# Refining an antibody against a bacterial TNase-like protein

The target is a bacterial TNase-like domain-containing protein, and the binder is an antibody Fv, numbered sequentially along each chain.

Target sequence: MARKETVKKIVDGDTIETSVRKRPIRIEGIDTPEKGKPGYSEAKQALGKLLKGEKVTVTPVATDQYGRTVAKVKLGNALVNNLMKKHQKK

Starting design: VH: QVQLVQSGAEMKKPGSSVKVSCKASGGSVRKDPSDWVRQAPGQGLEWMGGISLMLDIIKYAEKFQGRLTITADRATNTAYMELSSLRFEDTAIYYCARQQMKVVNGRLGWYWGQGTLVTVSS VL: DIVMTQSPLSLPVTPGEPASISCRSNQSLVNSDGFSLLNWYLQRPGQSPQVLIYFASRRMPGVPDRFSGSGSGTDFTLKISRVEAEDVGVYYCMQLVQFPLTFGPGTKVDIK

The two are predicted to dock like this:
């Protein structure tokens, strides 16, 4: 079920926290560098510039035993993973 | 394709401790939860505990609370379990499993290590 | 703790025929996002377990189409449409909705 949620925190370049849920959302379709690896800060900053404080559409596609969610995330009509293409980990 | 490689078999005496490692060839131990499951000879599967570094959460099944410690090392992408005060009943194969928090080809990844035999005997 | 049961515990099969394994929980396995957090594993003789089906019905990559999972809530079924010799082993269900994670007792599938 898709929901509108306000982005509260950028955890890293592929993970956010929102106002609606207590656990982070892993954004489907992106995999950005880990902290301590080249490109981490750039990816995190890019995602922050796009999403911090914005209202996004969250569509869950998977979860884990700790209650975290993998989701499609849209800003307006744009999939966030498409907006983050150049920050993908190889 | 992520591979989980565990440390080798151990022969242990009662009262000692064992530490088993589980190194992944891909993914991230920070982002991907790691679980430990054991199987005594001729028995079914038993979940022991798990860790999520991202959430700073470690969970243990009640029967292992107090003698099981689960840790993980980001630098080597390796999860560990340590079981202390070993008894004969702890003879089992110990498996690590990791759930990849990434959807690949529309599928969530879930991987198991090859298992580590721990034999507790006098 | 969520108690998982399986039926049957032993399932002799003839190659080419269908097989069906039931898994039941004493509490709902549906989470707040509507997923049924139930996995199916196959442990072939002498091997580590492998995931066949996750979230009740989603087949892992490389798992043949003859395996299918269904069910929701508390009642789940794994079906093999045409059993093959390589399908021999012990099938376990496991819930992932709450700690401690718990397995069913296993269903041993073997050739008659």
């Amino acid at each position: 079920m898709a929901r509108k949620e306000t982005v509260k925190k950028i955890v890293d370049g592929d993970t956010i926290e929102t106002s609606v849920r207590k656990r982070p959302i892993r954004i489907e379709g992106i995999d950005t560098p880990e902290k301590g690896k080249p490109g981490y800060s750039e990816a995190k900053q890019a995602l922050g510039k796009l999403l911090k404080g914005e209202k996004v559409t969250v569509t869950p596609v998977a979860t884990d035993q700790y209650g975290r969610t993998v989701a499609k995330v849209k800003l307006g009509n744009a999939l966030v993973n498409n907006l983050m293409k150049k920050h993908q980990k190889k | 394709q992520v591979q989980l490689v565990q440390s080798g078999a151990e022969m242990k005496k009662p009262g000692s401790s064992v530490k088993v490692s589980c190194k992944a060839s891909g993914g991230s131990v920070r982002k991907d939860p790691s679980d430990w499951v054991r199987q005594a000879p001729g028995q079914g599967l038993e979940w022991m505990g798990g860790i999520s570094l991202m959430l700073d959460i470690i969970k243990y099944a009640e029967k292992f609370q107090g003698r099981l410690t689960i840790t993980a090392d980001r630098a080597t992408n390796t999860a560990y379990m340590e079981l202390s005060s070993l008894r004969f009943e702890d003879t089992a194969i110990y498996y690590c499993a990791r759930q990849q928090m990434k959807v690949v080809n529309g599928r969530l990844g879930w991987y198991w290590g090859q298992g580590t035999l721990v034999t507790v005997s006098s | 703790d969520i108690v998982m049961t399986q039926s049957p515990l032993s399932l002799p099969v003839t190659p080419g025929e269908p097989a069906s394994i039931s898994c039941r929980s004493n509490q709902s396995l549906v989470n707040s996002d509507g997923f049924s957090l139930l996995n199916w594993y196959l442990q072939r003789p002498g091997q580590s377990p492998q995931v066949l089906i996750y979230f009740a019905s989603r087949r892992m990559p490389g798992v043949p189409d003859r395996f299918s999972g269904s069910g929701s809530g508390t009642d789940f079924t794994l079906k093999i449409s045409r059993v093959e010799a390589e399908d021999v082993g012990v099938y376990y269900c496991m819930q992932l909705v709450q700690f401690p994670l718990t397995f069913g007792p296993g269903t041993k599938v073997d050739i008659k």

The starting antibody surrounds target residues P60 to V70. Its light chain covers P60 to T63, and both chains meet around Q65 and Y66. Heavy CDR-H1 sets positive charges against the target's acidic D12, D14 and E34, while CDR-H3 reaches target R26, D64 and R68.

All structures and effects described here come from computational predictions assessed at the interface, not from measurements. Each design is built on the best one so far, called the baseline, and compared with it.

## The surface around target R21, R23 and T63

Design 1 makes light D33K. The aspartate forms a salt bridge with target R21, hydrogen-bonds to T69 and rests against P60. With this mutation, binding is expected to decrease relative to the baseline. The lysine touches target T63 but puts a positive charge near R21, probably turning attraction into repulsion. The aspartate stays.

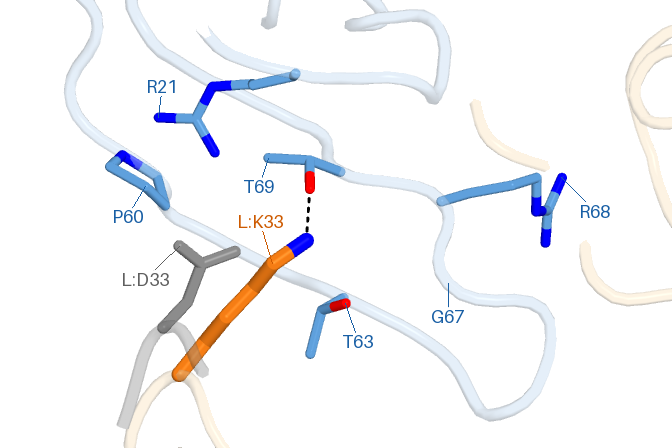
Light D33K near target R21, P60 and T63, with the old side chain gray, the new one orange and target residues blue. These views use one predicted model apiece and draw its polar contacts as dashes; a bond that most other predictions lack is treated as absent in the text.

Design 2 makes heavy I57W, replacing a CDR-H2 isoleucine that lies against target Y66. This variant is predicted to be a weaker binder than the baseline. Tryptophan keeps that contact and reaches target R23, but heavy L55 loses R23 and heavy R74 loses a hydrogen bond to the target K35 backbone. The larger ring may simply displace existing contacts.

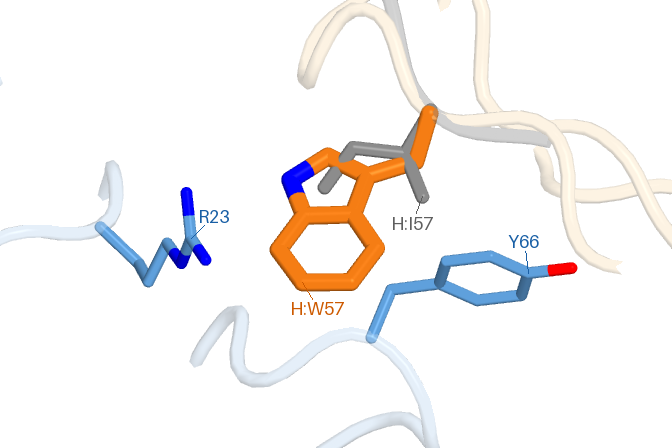
Heavy I57W with target R23 and Y66.

Design 3 makes light L37D, where leucine sits against target T63. The modelled outcome for target engagement is a loss. Aspartate finds no steady partner, and heavy Q99 and M101 lose hydrogen bonds to the target. A short, charged side chain is probably a poor substitute for nonpolar packing against threonine.

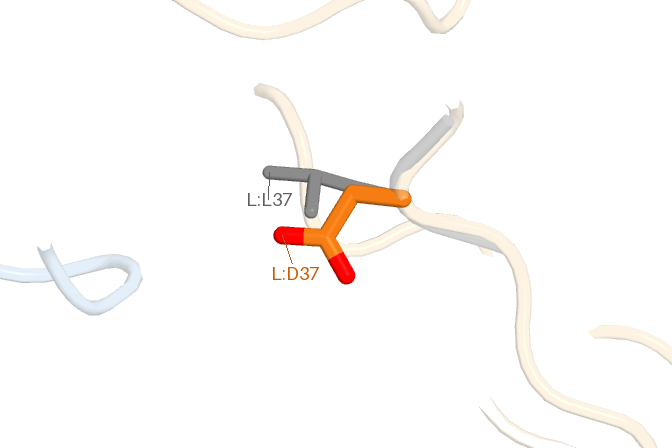
Light L37D, with the old binder laid onto the new pose and no target residue close enough to draw.

## The CDR3 loops at target D64 and Q65

Design 4 makes light L96F in CDR-L3, where leucine only grazes target Q65. The variant is predicted to gain affinity. Phenylalanine lies against both target D64 and Q65, suggesting that its ring fills space the leucine leaves open. Although light D33 loses its hydrogen bond to target T69, this design becomes the baseline.

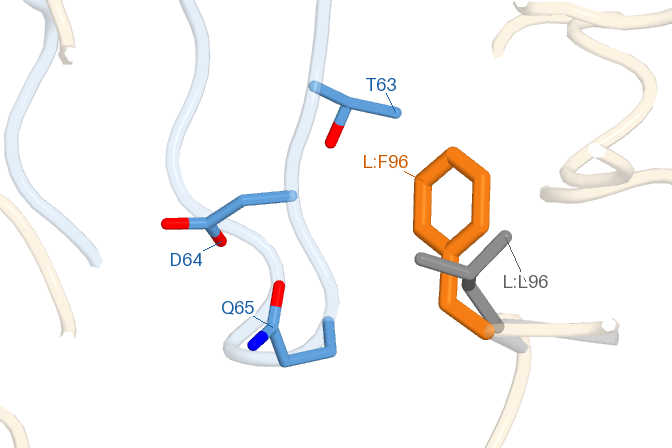
Light L96F with target T63, D64 and Q65.

Design 5 makes heavy M101I in CDR-H3. Methionine contacts target D64 and R68, and its backbone hydrogen-bonds to R26. The computed verdict is a loss. Isoleucine touches target V70 but gives up the earlier contacts, perhaps because its shorter, branched shape fits these surroundings less well. The baseline keeps methionine.

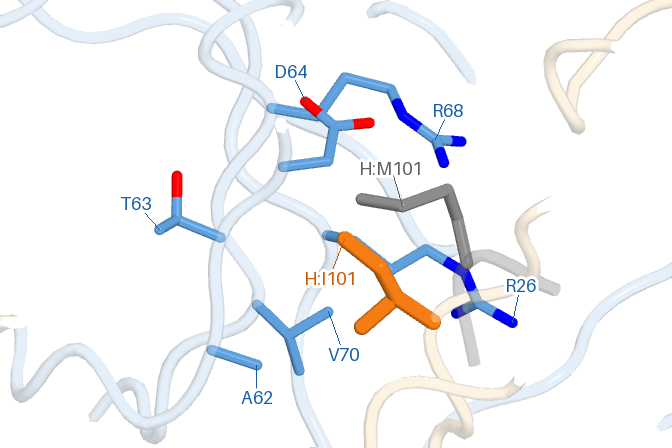
Heavy M101I with target R26, D64, R68 and V70.

## The acidic patch at target D12 and E34

Design 6 makes heavy R30Y, replacing a CDR-H1 arginine that forms salt bridges with target D12 and E34. Binding is expected to increase over the baseline. Tyrosine lies against target E34, which loses its salt bridge with heavy K31 but gains one with heavy framework R74. The ring may add useful packing while another residue balances the charge. The mutation is carried forward.

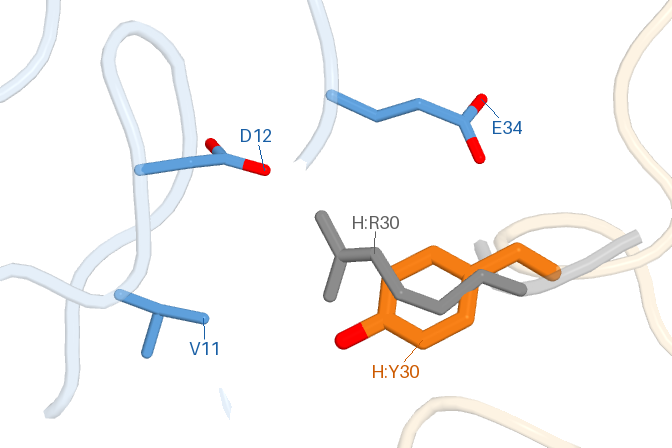
Heavy R30Y with target V11, D12 and E34.

## Along target P60 to Y66

Design 7 combines heavy G50V and I51E in CDR-H2 with light F35Y in CDR-L1. Heavy G50 brushes target Y66, the heavy I51 backbone hydrogen-bonds to it, and light F35 covers target P60 to T63. This variant is predicted to be a far weaker binder. Valine contacts target Y66, but glutamate has no steady partner and heavy S52 loses Y66. The new tyrosine bonds to the target V61 backbone while packing only against A62. No single mutation can be blamed.

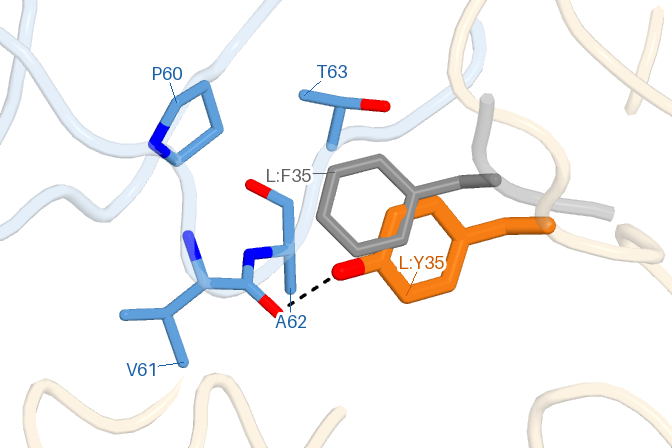
Light F35Y with target P60, V61, A62 and T63.

Design 8 combines heavy P33G, light N31Q and light F55R. The CDR-H1 proline rests against target Y66 and R68, the CDR-L1 asparagine skims T63, and the CDR-L2 phenylalanine covers A62 and T63. The modelled outcome is a large loss. Glutamine hydrogen-bonds to target T63 and arginine to the V61 backbone, while glycine hardly reaches the target. The new bonds may not repay the packing lost with both rings, though the effects are not separated.

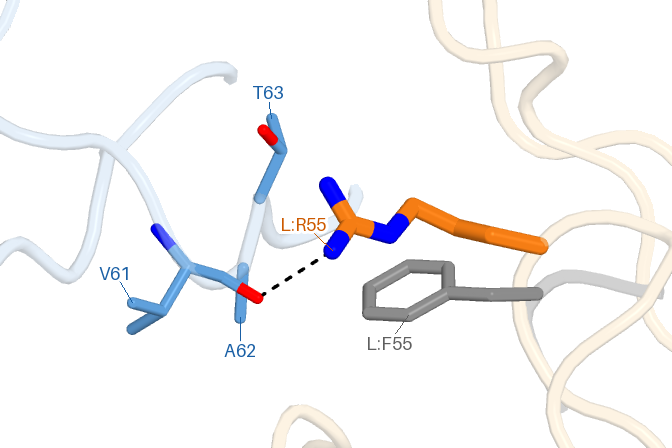
Light F55R with target V61, A62 and T63.

Design 9 combines heavy G50Y, heavy M101H and light F35M. The glycine grazes target Y66, the methionine engages R26, D64 and R68, and the phenylalanine spans P60 to T63. The variant is predicted to lose a great deal of affinity. Tyrosine meets target Y66, but the heavy I51 backbone bond to that residue disappears. Histidine engages target D14 and R26, leaving D64 and R68, and light M35 misses target T63. Any of these changes could contribute.

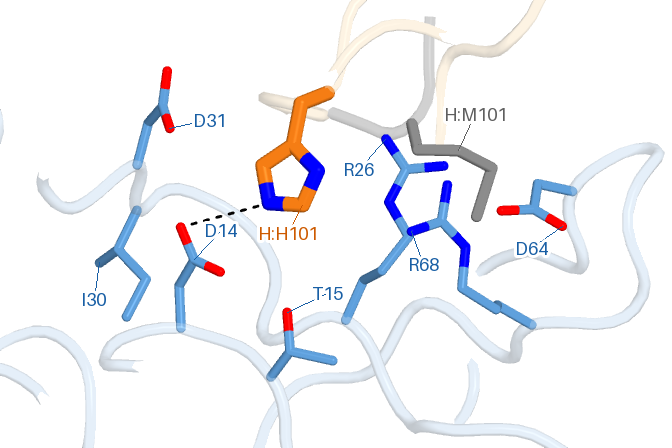
Heavy M101H with target D14, R26, D64 and R68.

## CDR-H2 and CDR-H3 around target T15, D64 and R68

Design 10 makes heavy M54F, where methionine touches target T15. The computed verdict is neutral. Phenylalanine keeps that contact and adds target V11 and P24, so the contacts alone do not explain the lack of benefit. The baseline is unchanged.

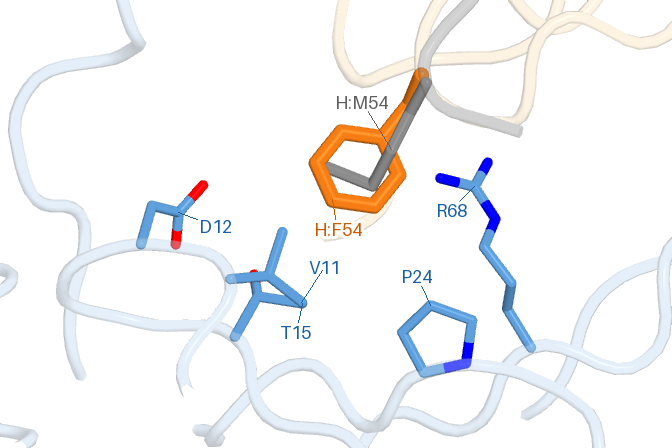
Heavy M54F with target V11, T15 and P24.

Design 11 makes heavy M101I again, now on the baseline containing heavy R30Y. Methionine still engages target R26, D64 and R68. Binding is expected to decrease. Isoleucine contacts target D64 and V70 but misses R26 and R68, and heavy K102 loses its salt bridge with target D31. CDR-H3 appears to settle less favorably despite new backbone hydrogen bonds.

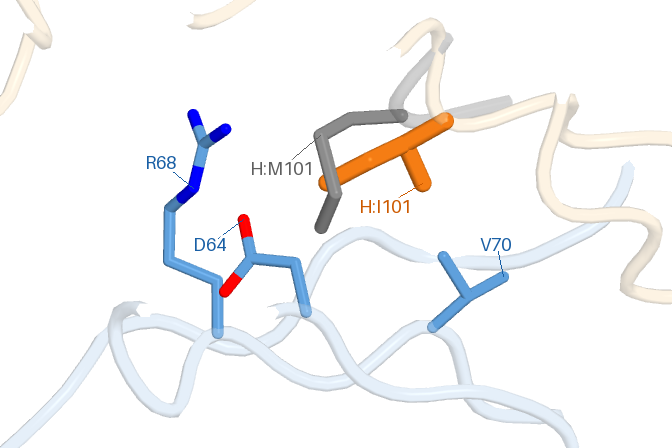
Heavy M101I with target D64, R68 and V70.

Design 12 combines heavy M54F, heavy M101L and light F99L. Heavy M54 touches target T15, heavy M101 engages target R26, D64 and R68, and light F99 covers target Q65 and Y66. This variant is predicted to be a weaker binder. Heavy F54 adds target V11, heavy L101 trades the bond to target R26 for contact with V70, and light L99 keeps the same partners. Heavy I51 and S52 lose hold of target Y66, a possible cause that cannot be traced to one mutation.

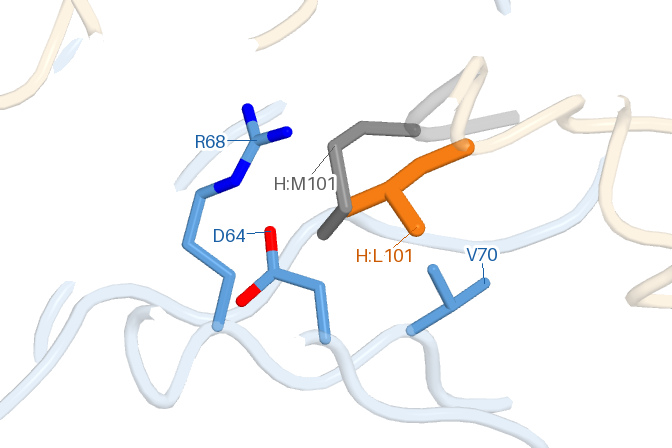
Heavy M101L with target D64, R68 and V70.

Design 13 makes heavy G50R alone, at the glycine beside target Y66. The modelled outcome is a large loss. Arginine forms a salt bridge with target D64, but heavy P33 loses target Y66 and heavy D35 loses its hydrogen bond to target Q65. Added bulk here probably disturbs the seating of this target loop, which also fits the valine and tyrosine designs.

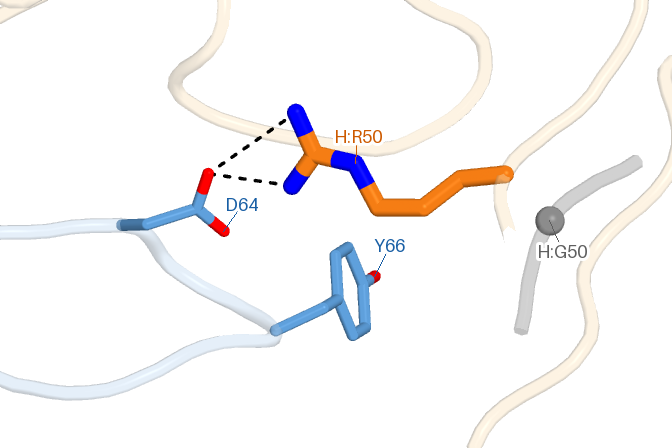
Heavy G50R with target D64 and Y66.

## Both chains at target A62 to Q65

Design 14 makes light N31E, where asparagine lightly touches target T63. The variant is predicted to lose affinity and is set aside. Glutamate rests against target T63, while heavy Q99 loses its packing with target D64. A negative charge without a partner may be costly, but the contacts give no clear explanation.

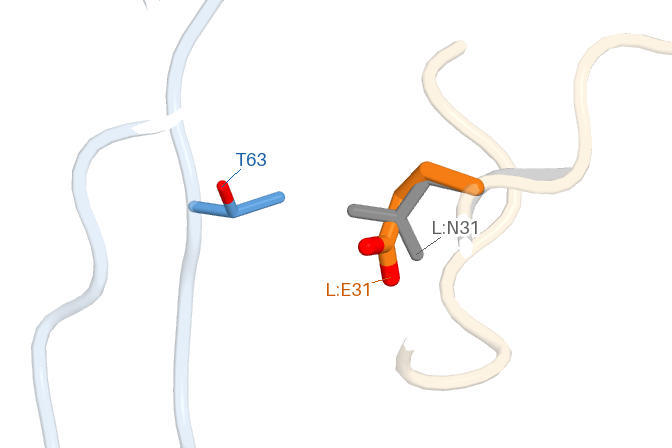
Light N31E with target T63.

Design 15 combines heavy M101I, heavy W110F and light F55L. The methionine engages target R26, D64 and R68, the CDR-H3 tryptophan has no steady target contact, and the phenylalanine covers target A62 and T63. The computed verdict is a gain, and all three mutations are kept. Heavy I101 now nestles among target R26, D64, R68 and V70, heavy F110 reaches target Q65, and light L55 retains target A62. Heavy D35 also shifts its hydrogen bond from target Q65 to Y66.

Because heavy M101I alone is predicted to weaken this same baseline, the gain appears to need one or both companion mutations. Their smaller side chains may let CDR-H3 settle in a way that suits isoleucine.

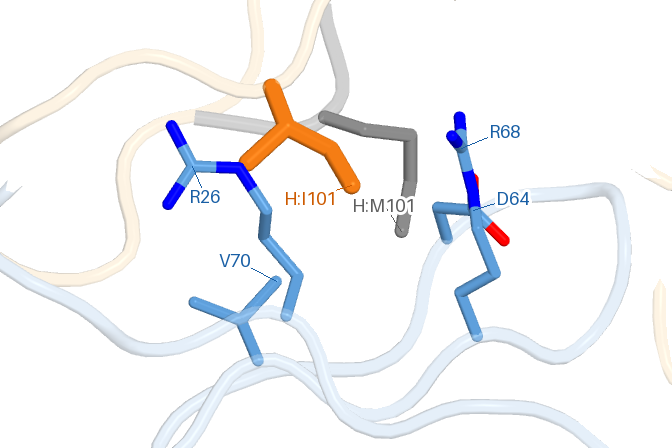
Heavy M101I with target R26, D64, R68 and V70.

## The whole interface

Design 15 is the best overall, carrying heavy R30Y, M101I and W110F with light F55L and L96F. It is predicted to bind far better than the starting design, and its interface is modelled with confidence.

Final design: VH: QVQLVQSGAEMKKPGSSVKVSCKASGGSVYKDPSDWVRQAPGQGLEWMGGISLMLDIIKYAEKFQGRLTITADRATNTAYMELSSLRFEDTAIYYCARQQIKVVNGRLGFYWGQGTLVTVSS VL: DIVMTQSPLSLPVTPGEPASISCRSNQSLVNSDGFSLLNWYLQRPGQSPQVLIYLASRRMPGVPDRFSGSGSGTDFTLKISRVEAEDVGVYYCMQFVQFPLTFGPGTKVDIK

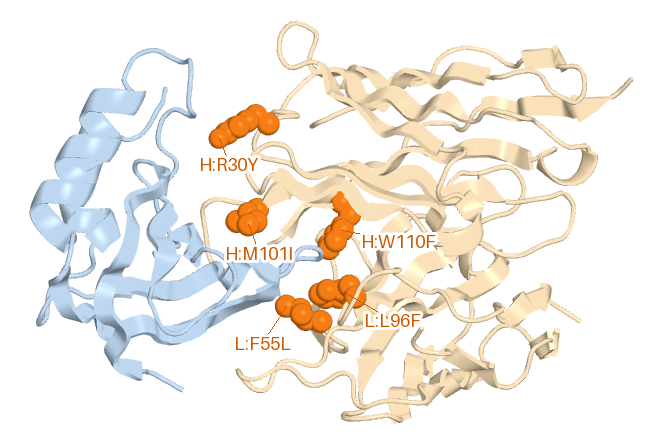
The final complex, with the target pale blue, the binder pale orange and side chains that differ from the start as orange spheres.

The predictions favor a close fit around target D64, Q65 and Y66. That means an aromatic ring at light 96 and glycine at heavy 50, with heavy P33, I51, S52 and I57 and light F99 holding target Y66. Heavy 101 suits a nonpolar side chain reaching target D64 and R68, with isoleucine favored only in the design that also has heavy F110 and light L55.

Along target P60 to T63, the favored designs keep nonpolar side chains at light 35, 37 and 55, and an acidic light D33 facing target R21. At the acidic patch, they place tyrosine at heavy 30 while heavy K31 and R74 supply positive charge.

The predictions disfavor bulk at heavy 50, tryptophan at heavy 57, a positive charge at light 33, and acidic side chains at light 31 or 37. A new salt bridge or hydrogen bond is not expected to help when it costs the packing around target Y66.